Engineer: How does a nanobody grip a site that mixes small alanines, aromatic rings and charged glutamates? The target is a DUF3303 domain-containing protein from Chloroflexota.

Target sequence: MERYLIESPHTTEDCDRAVKEIHAAGYLHWFEWGCEDGNHSAWAIVEAESLEHAKQIVPWMFRGKARFIKLTKYEIADKLHHEKDG

Starting nanobody: EVQLLESGGGEVQPGGSLRLSCAASGFTVSRSIMSWYRQAPGKQREWVSVINGVGDTSYAESVKGRFTISRDNAKNTLYLQMSSLRAEDTAVYYCAKLKQSPGPSLAPDNYYWGQGTLVTVKP

Folding the sequences together gives this model.
């Protein structure tokens, strides 16, 4: 399983539609929204088998503008141990 | 209670077609994220296709253009139309419903599963 950061931008005019479409698609509770802060995007971090698998969580009408970023989880303990000593 | 019952599997020649059905109860298919998965002998279960609550569909690259996911909302039934079948499509096919919790994951443990239906494509 891979982790993907999903960013689904929308216009100010599309805010209500984006919420409705993601809700109707079944994924609303996976997204966090910037609309009330004036940043009109929705974000999710999703575990999926592949990029193509992850794309399903964005409705078709918004998928072309969405960004899908494969995330890497670094093992931080060795790096933090050196930095804390320093 | 969520129940999923697959049917329509069987033996078929290469290039043949089959339609799988998944009769659902305990929830509404048209408002759910419904998937087909398959598991070939000795392999991990793999995602095949999905249809979401608004009717958007997606497919694994290996089946694009050959398989079609659909649903009949009046019958509360999910379908997989398979065509141009190949030997590598031999697997047990599973109907799956995504759970609303826990968190954002498409991993197999975040689904309700049917018992599966066997599809065998003879060489």
């Amino acid at each position: 399983m891979e982790r993907y950061l999903i960013e689904s931008p929308h216009t100010t005019e599309d805010c209500d539609r984006a919420v409705k479409e993601i809700h109707a698609a079944g994924y609303l509770h996976w997204f966090e929204w910037g609309c009330e802060d004036g940043n009109h995007s929705a974000w999710a971090i999703v575990e999926a088998e592949s990029l193509e698998h992850a794309k399903q969580i964005v409705p078709w009408m918004f998928r072309g503008k969405a960004r899908f970023i494969k995330l890497t989880k670094y093992e931080i303990a060795d790096k933090l141990h050196h930095e804390k000593d320093g | 209670e969520v129940q999923l019952l697959e049917s329509g599997g069987g033996e078929v020649q290469p290039g043949g077609s089959l339609r799988l059905s998944c009769a659902a109860s305990g929830f509404t298919v048209s408002r759910s994220i419904m998937s087909w998965y398959r598991q070939a002998p000795g392999k991990q279960r793999e995602w095949v296709s999905v249809i979401n609550g608004v009717g958007d569909t997606s497919y694994a690259e290996s089946v694009k253009g050959r398989f079609t996911i659909s649903r009949d909302n009046a019958k509360n039934t999910l379908y997989l139309q398979m065509s141009s079948l190949r030997a590598e499509d031999t697997a047990v096919y599973y109907c799956a419903k995504l759970k609303q919790s826990p968190g954002p994951s498409l991993a197999p443990d975040n689904y309700y599963w049917g018992q599966g239906t066997l599809v065998t494509v003879k060489p």

Analyst: It must cover nonpolar surface while giving polar groups partners to replace water. All structures and binding effects here are predicted rather than measured. Numbering is sequential along each chain, and residues are the binder's unless marked as the target's. Initially, the CDR2 loop meets target Ala24 and Ala25, while CDR3 lies along target Trp30 and Glu47.

Engineer: What does Asn52 to Gly do in CDR2?

Analyst: It is predicted to impair binding severely. Asn52 rests against target Ala25, and without it the binder cannot be placed reliably. Glycine may both remove that support and loosen the loop.

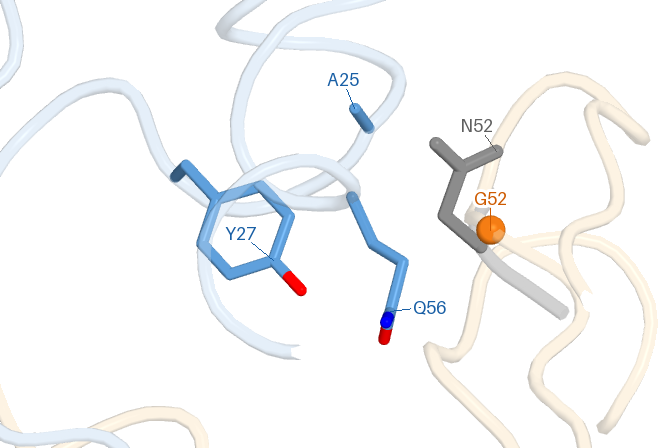
Asn52 to Gly, with the old side chain gray, the new residue orange, and target Ala25, Tyr27 and Gln56 blue. These views use one predicted model apiece and draw its polar contacts as dashes; a bond that most other predictions lack is treated as absent in the text.

Engineer: And Gly53 to Trp in CDR2, with Ala107 to Tyr in CDR3?

Analyst: The calculation disfavors this mutant. Trp53 trades a backbone hydrogen bond to target Ala25 for packing around it, while Tyr107 reaches beyond target Met1 to Glu47, Ala48 and Glu49. The binder shifts and neighboring CDR2 contacts go, perhaps outweighing the gains.

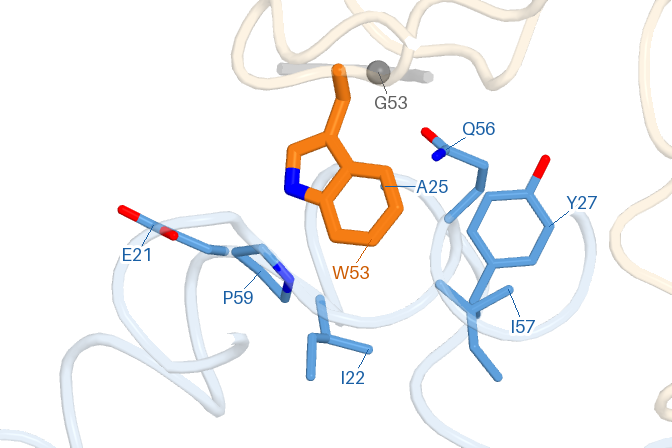
Gly53 to Trp, with target Ile22, Ala25, Tyr27 and Pro59.

Engineer: What about Asn52 to Ile with Asn110 to Phe in CDR3?

Analyst: By the model, it is far less likely to bind. No dependable complex emerges. Asn110 only grazes target Trp30, so losing polar Asn52 is the likelier cause, though neither substitution is isolated.

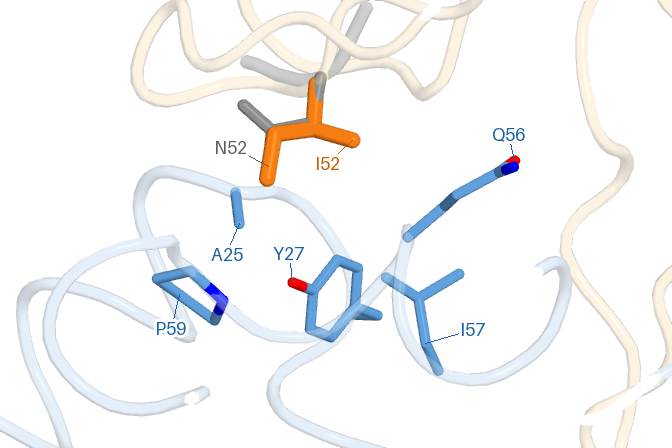
Asn52 to Ile, with target Ala25, Tyr27 and Gln56.

Engineer: Asn52 to Asp, with Gly103 to Arg in CDR3?

Analyst: The pair is predicted to improve binding and becomes the best design so far. Aspartate, shaped like asparagine, stays against target Ala25, and position 103 still only brushes target Trp30. Target Arg63 swaps a hydrogen bond with Ser58 for a salt bridge with Asp56, which may help.

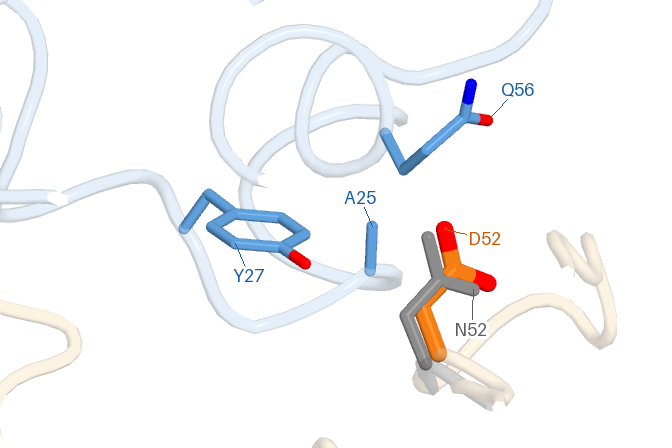
Asn52 to Asp, with target Ala25, Tyr27 and Gln56.

Engineer: From there, Gly53 to Asn and Asp56 to Tyr, both in CDR2?

Analyst: Predicted binding is much weaker. Asn53 touches target Ala24 but loses the backbone bond. Tyr56 stays against target Trp60, yet gives up the hydrogen bond to it and the salt bridge to target Arg63. Packing apparently cannot replace those polar links.

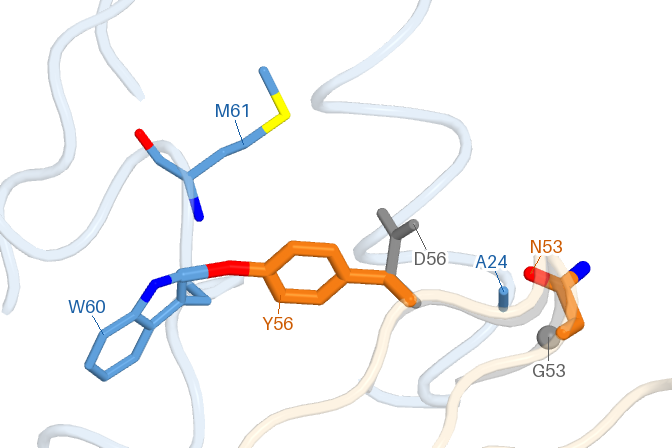
Asp56 to Tyr and Gly53 to Asn, the old binder overlaid on the new pose, with target Ala24 and Trp60.

Engineer: Gly53 to Leu with its neighbor, Val54 to Tyr?

Analyst: These are disfavored by the calculation. Leu53 touches target Ala25 without the backbone bond, and Tyr54 leaves the target alanines for Glu21 and Pro59. A new salt bridge from Asp52 to target Arg63 seems insufficient compensation.

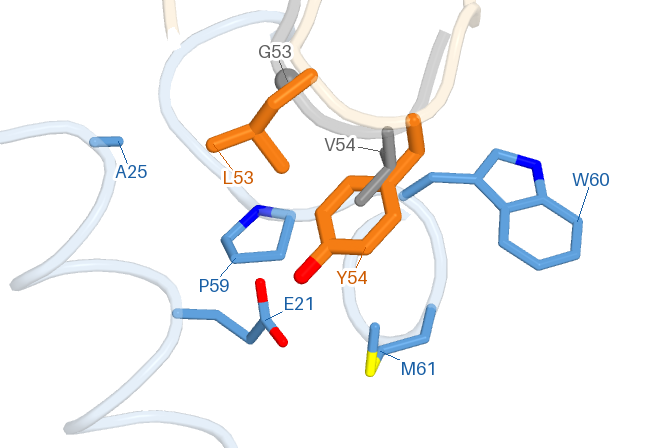
Val54 to Tyr and Gly53 to Leu, the old binder overlaid on the new pose, with target Glu21, Ala25 and Pro59.

Engineer: How does Gly53 to Met fare alone?

Analyst: It is predicted to bind more weakly. Methionine lies against target Ala25, Tyr27 and Pro59, but the backbone bond disappears and Val54 leaves target Ala24. Fitting the side chain here seems to unseat the loop.

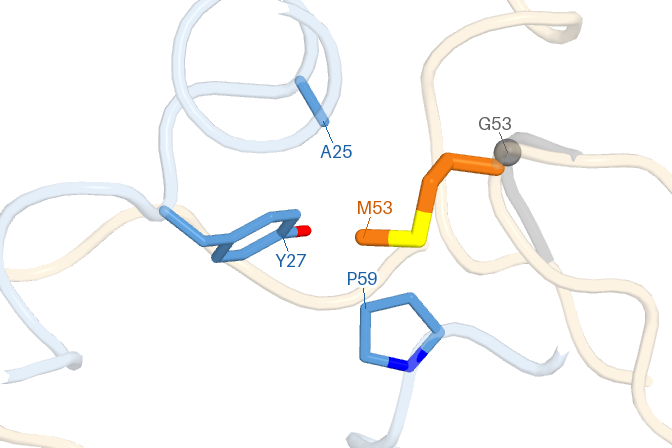
Gly53 to Met, the old binder overlaid on the new pose, with target Ala25, Tyr27 and Pro59.

Engineer: And Ser58 to Gly in CDR2?

Analyst: The calculation favors it, and it is carried forward. Either residue scarcely reaches target Gln56, so the benefit looks indirect. Framework Trp47 gains a hydrogen bond to target His53, possibly because removing the serine side chain lets it settle.

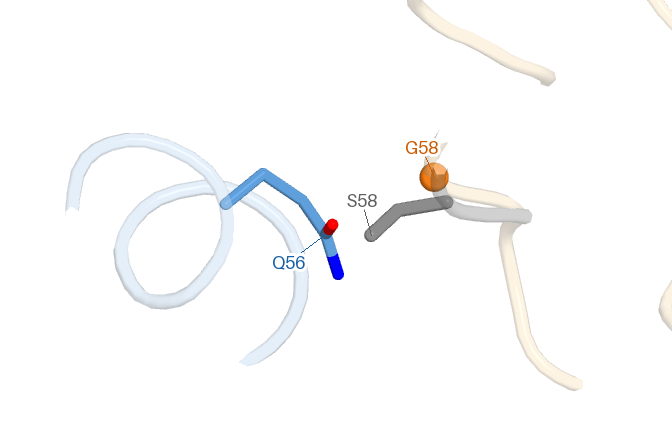
Ser58 to Gly, with target Gln56.

Engineer: What happens with Arg103 to Tyr?

Analyst: Predicted binding is essentially unchanged, so arginine stays. In the best design so far, Arg103 has a backbone hydrogen bond to target Trp30 and a salt bridge to target Glu47. Tyrosine loses both, so the contacts do not explain the tie.

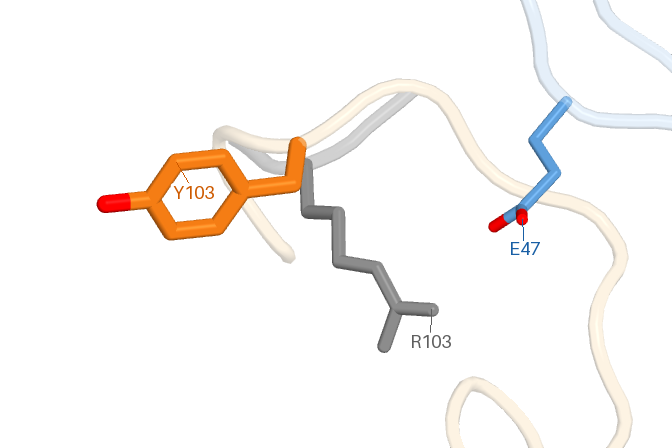
Arg103 to Tyr, with target Glu47.

Engineer: Ile33 to Val in CDR1, with Ser105 to His in CDR3?

Analyst: Together they are predicted to impair binding greatly. Valine keeps isoleucine's contacts with target Gly26 and Tyr27, whereas histidine merely touches target Glu47, where serine makes a hydrogen bond. A small hydroxyl probably suits that glutamate better, although valine may contribute to the loss.

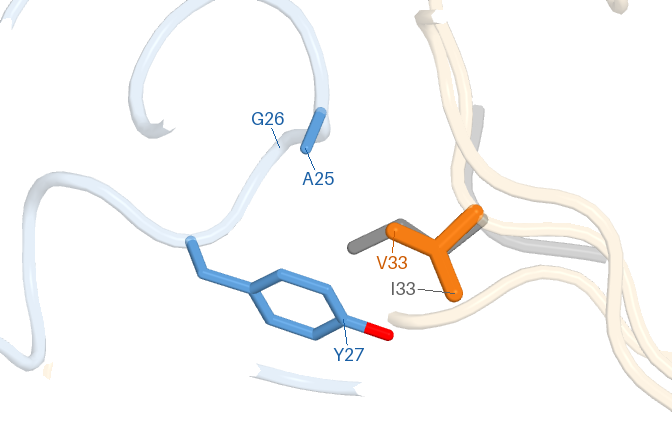
Ile33 to Val, with target Ala25, Gly26 and Tyr27.

Engineer: Gly58 to Thr, with Pro104 to Met in CDR3?

Analyst: This mutant is strongly disfavored by the calculation. Met104 retains target Trp30 and the backbone bond to target Glu47, but loses proline's packing against target Ile45 and Val46. Trp47 also loses its hydrogen bond, perhaps because position 58 has a side chain again.

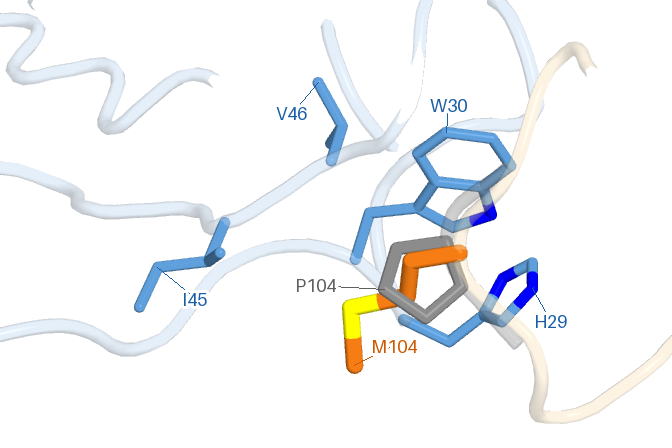
Pro104 to Met, with target His29, Trp30, Ile45 and Val46.

Engineer: Within CDR3, Ser101 to Thr and Pro104 to Ala?

Analyst: Binding is less likely, by the model. Thr101 loses serine's backbone hydrogen bonds with target His29 and Trp30, and Ala104 no longer reaches target Ile45. Proline's ring may provide both packing and a loop shape that supports those bonds.

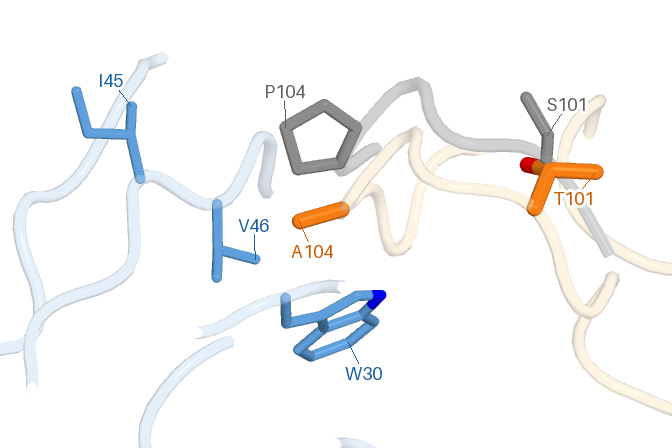
Pro104 to Ala and Ser101 to Thr, with target Trp30, Ile45 and Val46.

Engineer: What of Gly53 to Phe with Ala107 to Leu?

Analyst: The prediction is much weaker binding. Phe53 meets target Glu21, Ile22 and Ala25 without the backbone bond, and Leu107 extends to target Glu47 through Glu49. The binder moves and Trp47 parts from target His53, suggesting that the added bulk displaces it.

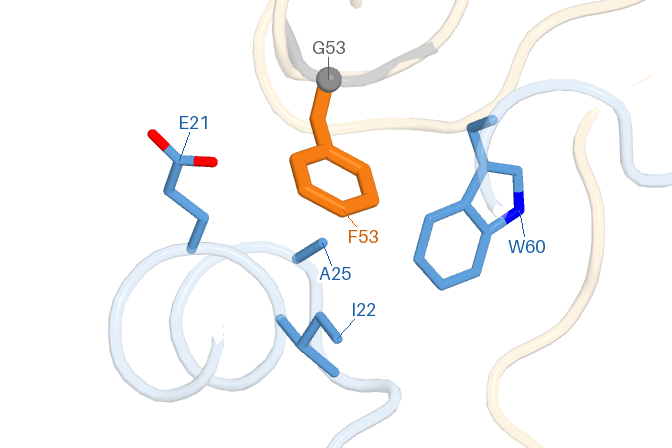
Gly53 to Phe, the old binder overlaid on the new pose, with target Glu21, Ile22 and Ala25.

Engineer: Ser105 to Lys and Leu106 to Trp in CDR3?

Analyst: The model makes this mutant far less likely to bind. It has no reliable placement. Lysine might seem to suit target Glu47, but it removes serine's hydroxyl, and tryptophan may overfill leucine's space among target Trp30, Ala48 and His53.

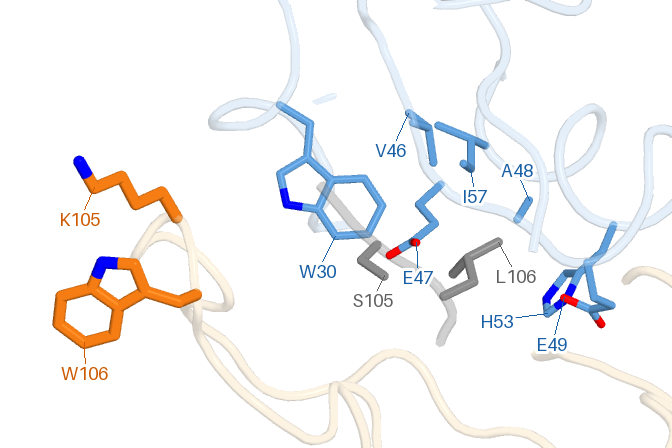
Leu106 to Trp and Ser105 to Lys, overlaid on the earlier design's pose, with target Trp30, Glu47 and His53.

Engineer: Gly53 to Asp with Val54 to Pro?

Analyst: A large impairment of binding is predicted. Asp53 loses the backbone bond to target Ala25, and Pro54 holds only Ala24 of the target alanines. A charge beside nonpolar surface and a constrained backbone could both be costly.

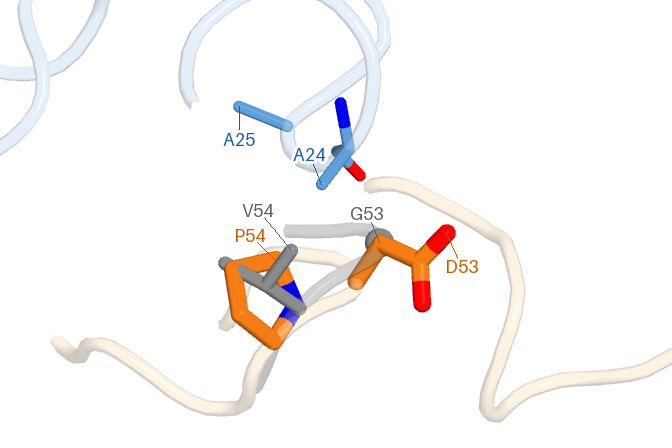
Val54 to Pro and Gly53 to Asp, with target Ala24 and Ala25.

Engineer: Ile33 to Leu with Leu106 to Tyr?

Analyst: The calculation disfavors them. Leu33 keeps the same partners, and Tyr106 adds a hydrogen bond to target Tyr27 and wider packing, while Ala107 leaves target Met1. The contacts offer no clear reason for the decline.

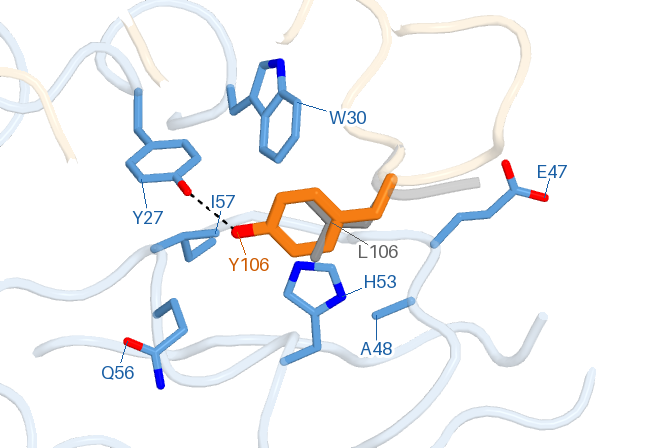
Leu106 to Tyr, with target Tyr27, Trp30, His53 and Ile57.

Engineer: Asp52 back to Asn, with Gly53 to Met?

Analyst: This mutant is predicted to bind more tightly and becomes the best design so far. Asn52 stays against target Ala25, though Val54 leaves it. Met53 now keeps the backbone bond while packing against target Ala25 and Gly26. The earlier methionine mutant has Asp52 and Ser58, so the surrounding loop plausibly decides whether it fits.

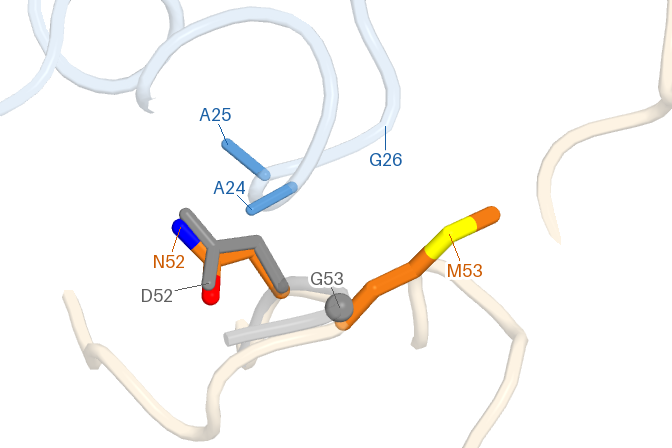
Gly53 to Met and Asp52 to Asn, with target Ala24, Ala25 and Gly26.

Engineer: Leu98 to Ile and Pro104 to Val, both in CDR3?

Analyst: They are predicted to impair binding. Both still touch target Trp30, but Val104 misses target Ile45, and Ser101 and Arg103 lose their backbone bonds to target Trp30. Branching close to the backbone may distort the loop.

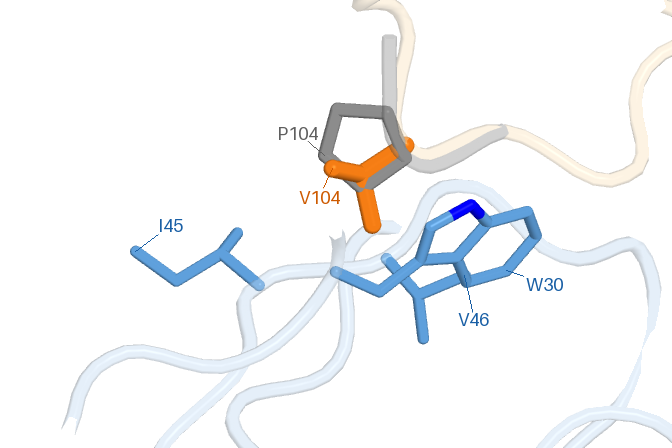
Pro104 to Val, with target Trp30, Ile45 and Val46.

Engineer: Ile33 to Trp with Met53 to Asp?

Analyst: The calculation heavily disfavors this pair. Trp33 leaves target Gly26 and reaches target Gln56 and Ile57. Asp53 sits against the target alanines without the backbone bond, and Trp47 loses its hydrogen bond. Extra bulk and a poorly paired charge may share the blame.

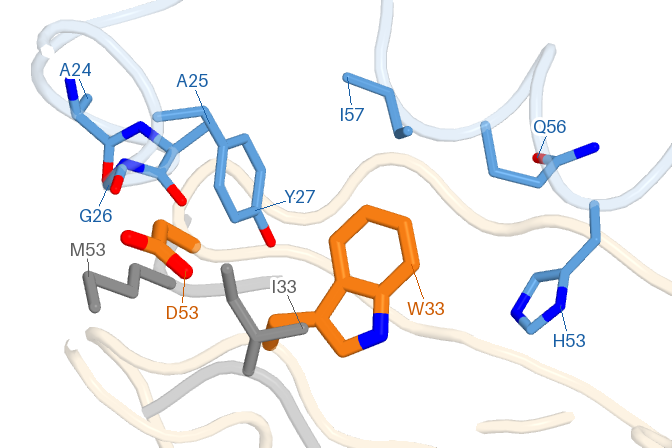
Ile33 to Trp and Met53 to Asp, with target Ala24, Ala25, Tyr27, Gln56 and Ile57.

Engineer: Which design is best overall?

Analyst: The one carrying Gly53 to Met, Ser58 to Gly and Gly103 to Arg, with Asn52 restored. It is predicted to bind far more tightly than the start, with a confidently modelled interface.

Final sequence: EVQLLESGGGEVQPGGSLRLSCAASGFTVSRSIMSWYRQAPGKQREWVSVINMVGDTGYAESVKGRFTISRDNAKNTLYLQMSSLRAEDTAVYYCAKLKQSPRPSLAPDNYYWGQGTLVTVKP

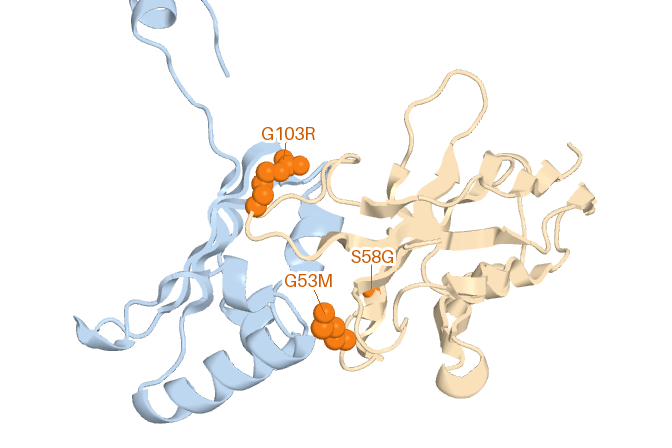
The final complex, with the target pale blue, the binder pale orange and side chains differing from the start as orange spheres.

Engineer: So what does this target want from a binder?

Analyst: The predictions favor backbone hydrogen bonds surrounded by well-fitted side chains. In CDR3, Pro104 and Leu106 pair with the backbone of target Glu47 and join Leu98 against target Trp30, while Ser101 and Ser105 supply small polar partners. Position 103 accepts arginine or tyrosine.

At target Ala25, they favor asparagine or aspartate at 52 and a residue at 53 that preserves the backbone bond: glycine, or methionine alongside Asn52 and Gly58. Aliphatic Ile33 covers target Gly26 and Tyr27, and glycine at 58 accompanies the bond from Trp47 to target His53.

They disfavor glycine at 52, and mutants carrying isoleucine there, aromatics at 33, 53 or 106, aspartate at 53, or replacements for Pro104 or Ser105. Most of those cautions come from paired substitutions, so each position's share remains uncertain.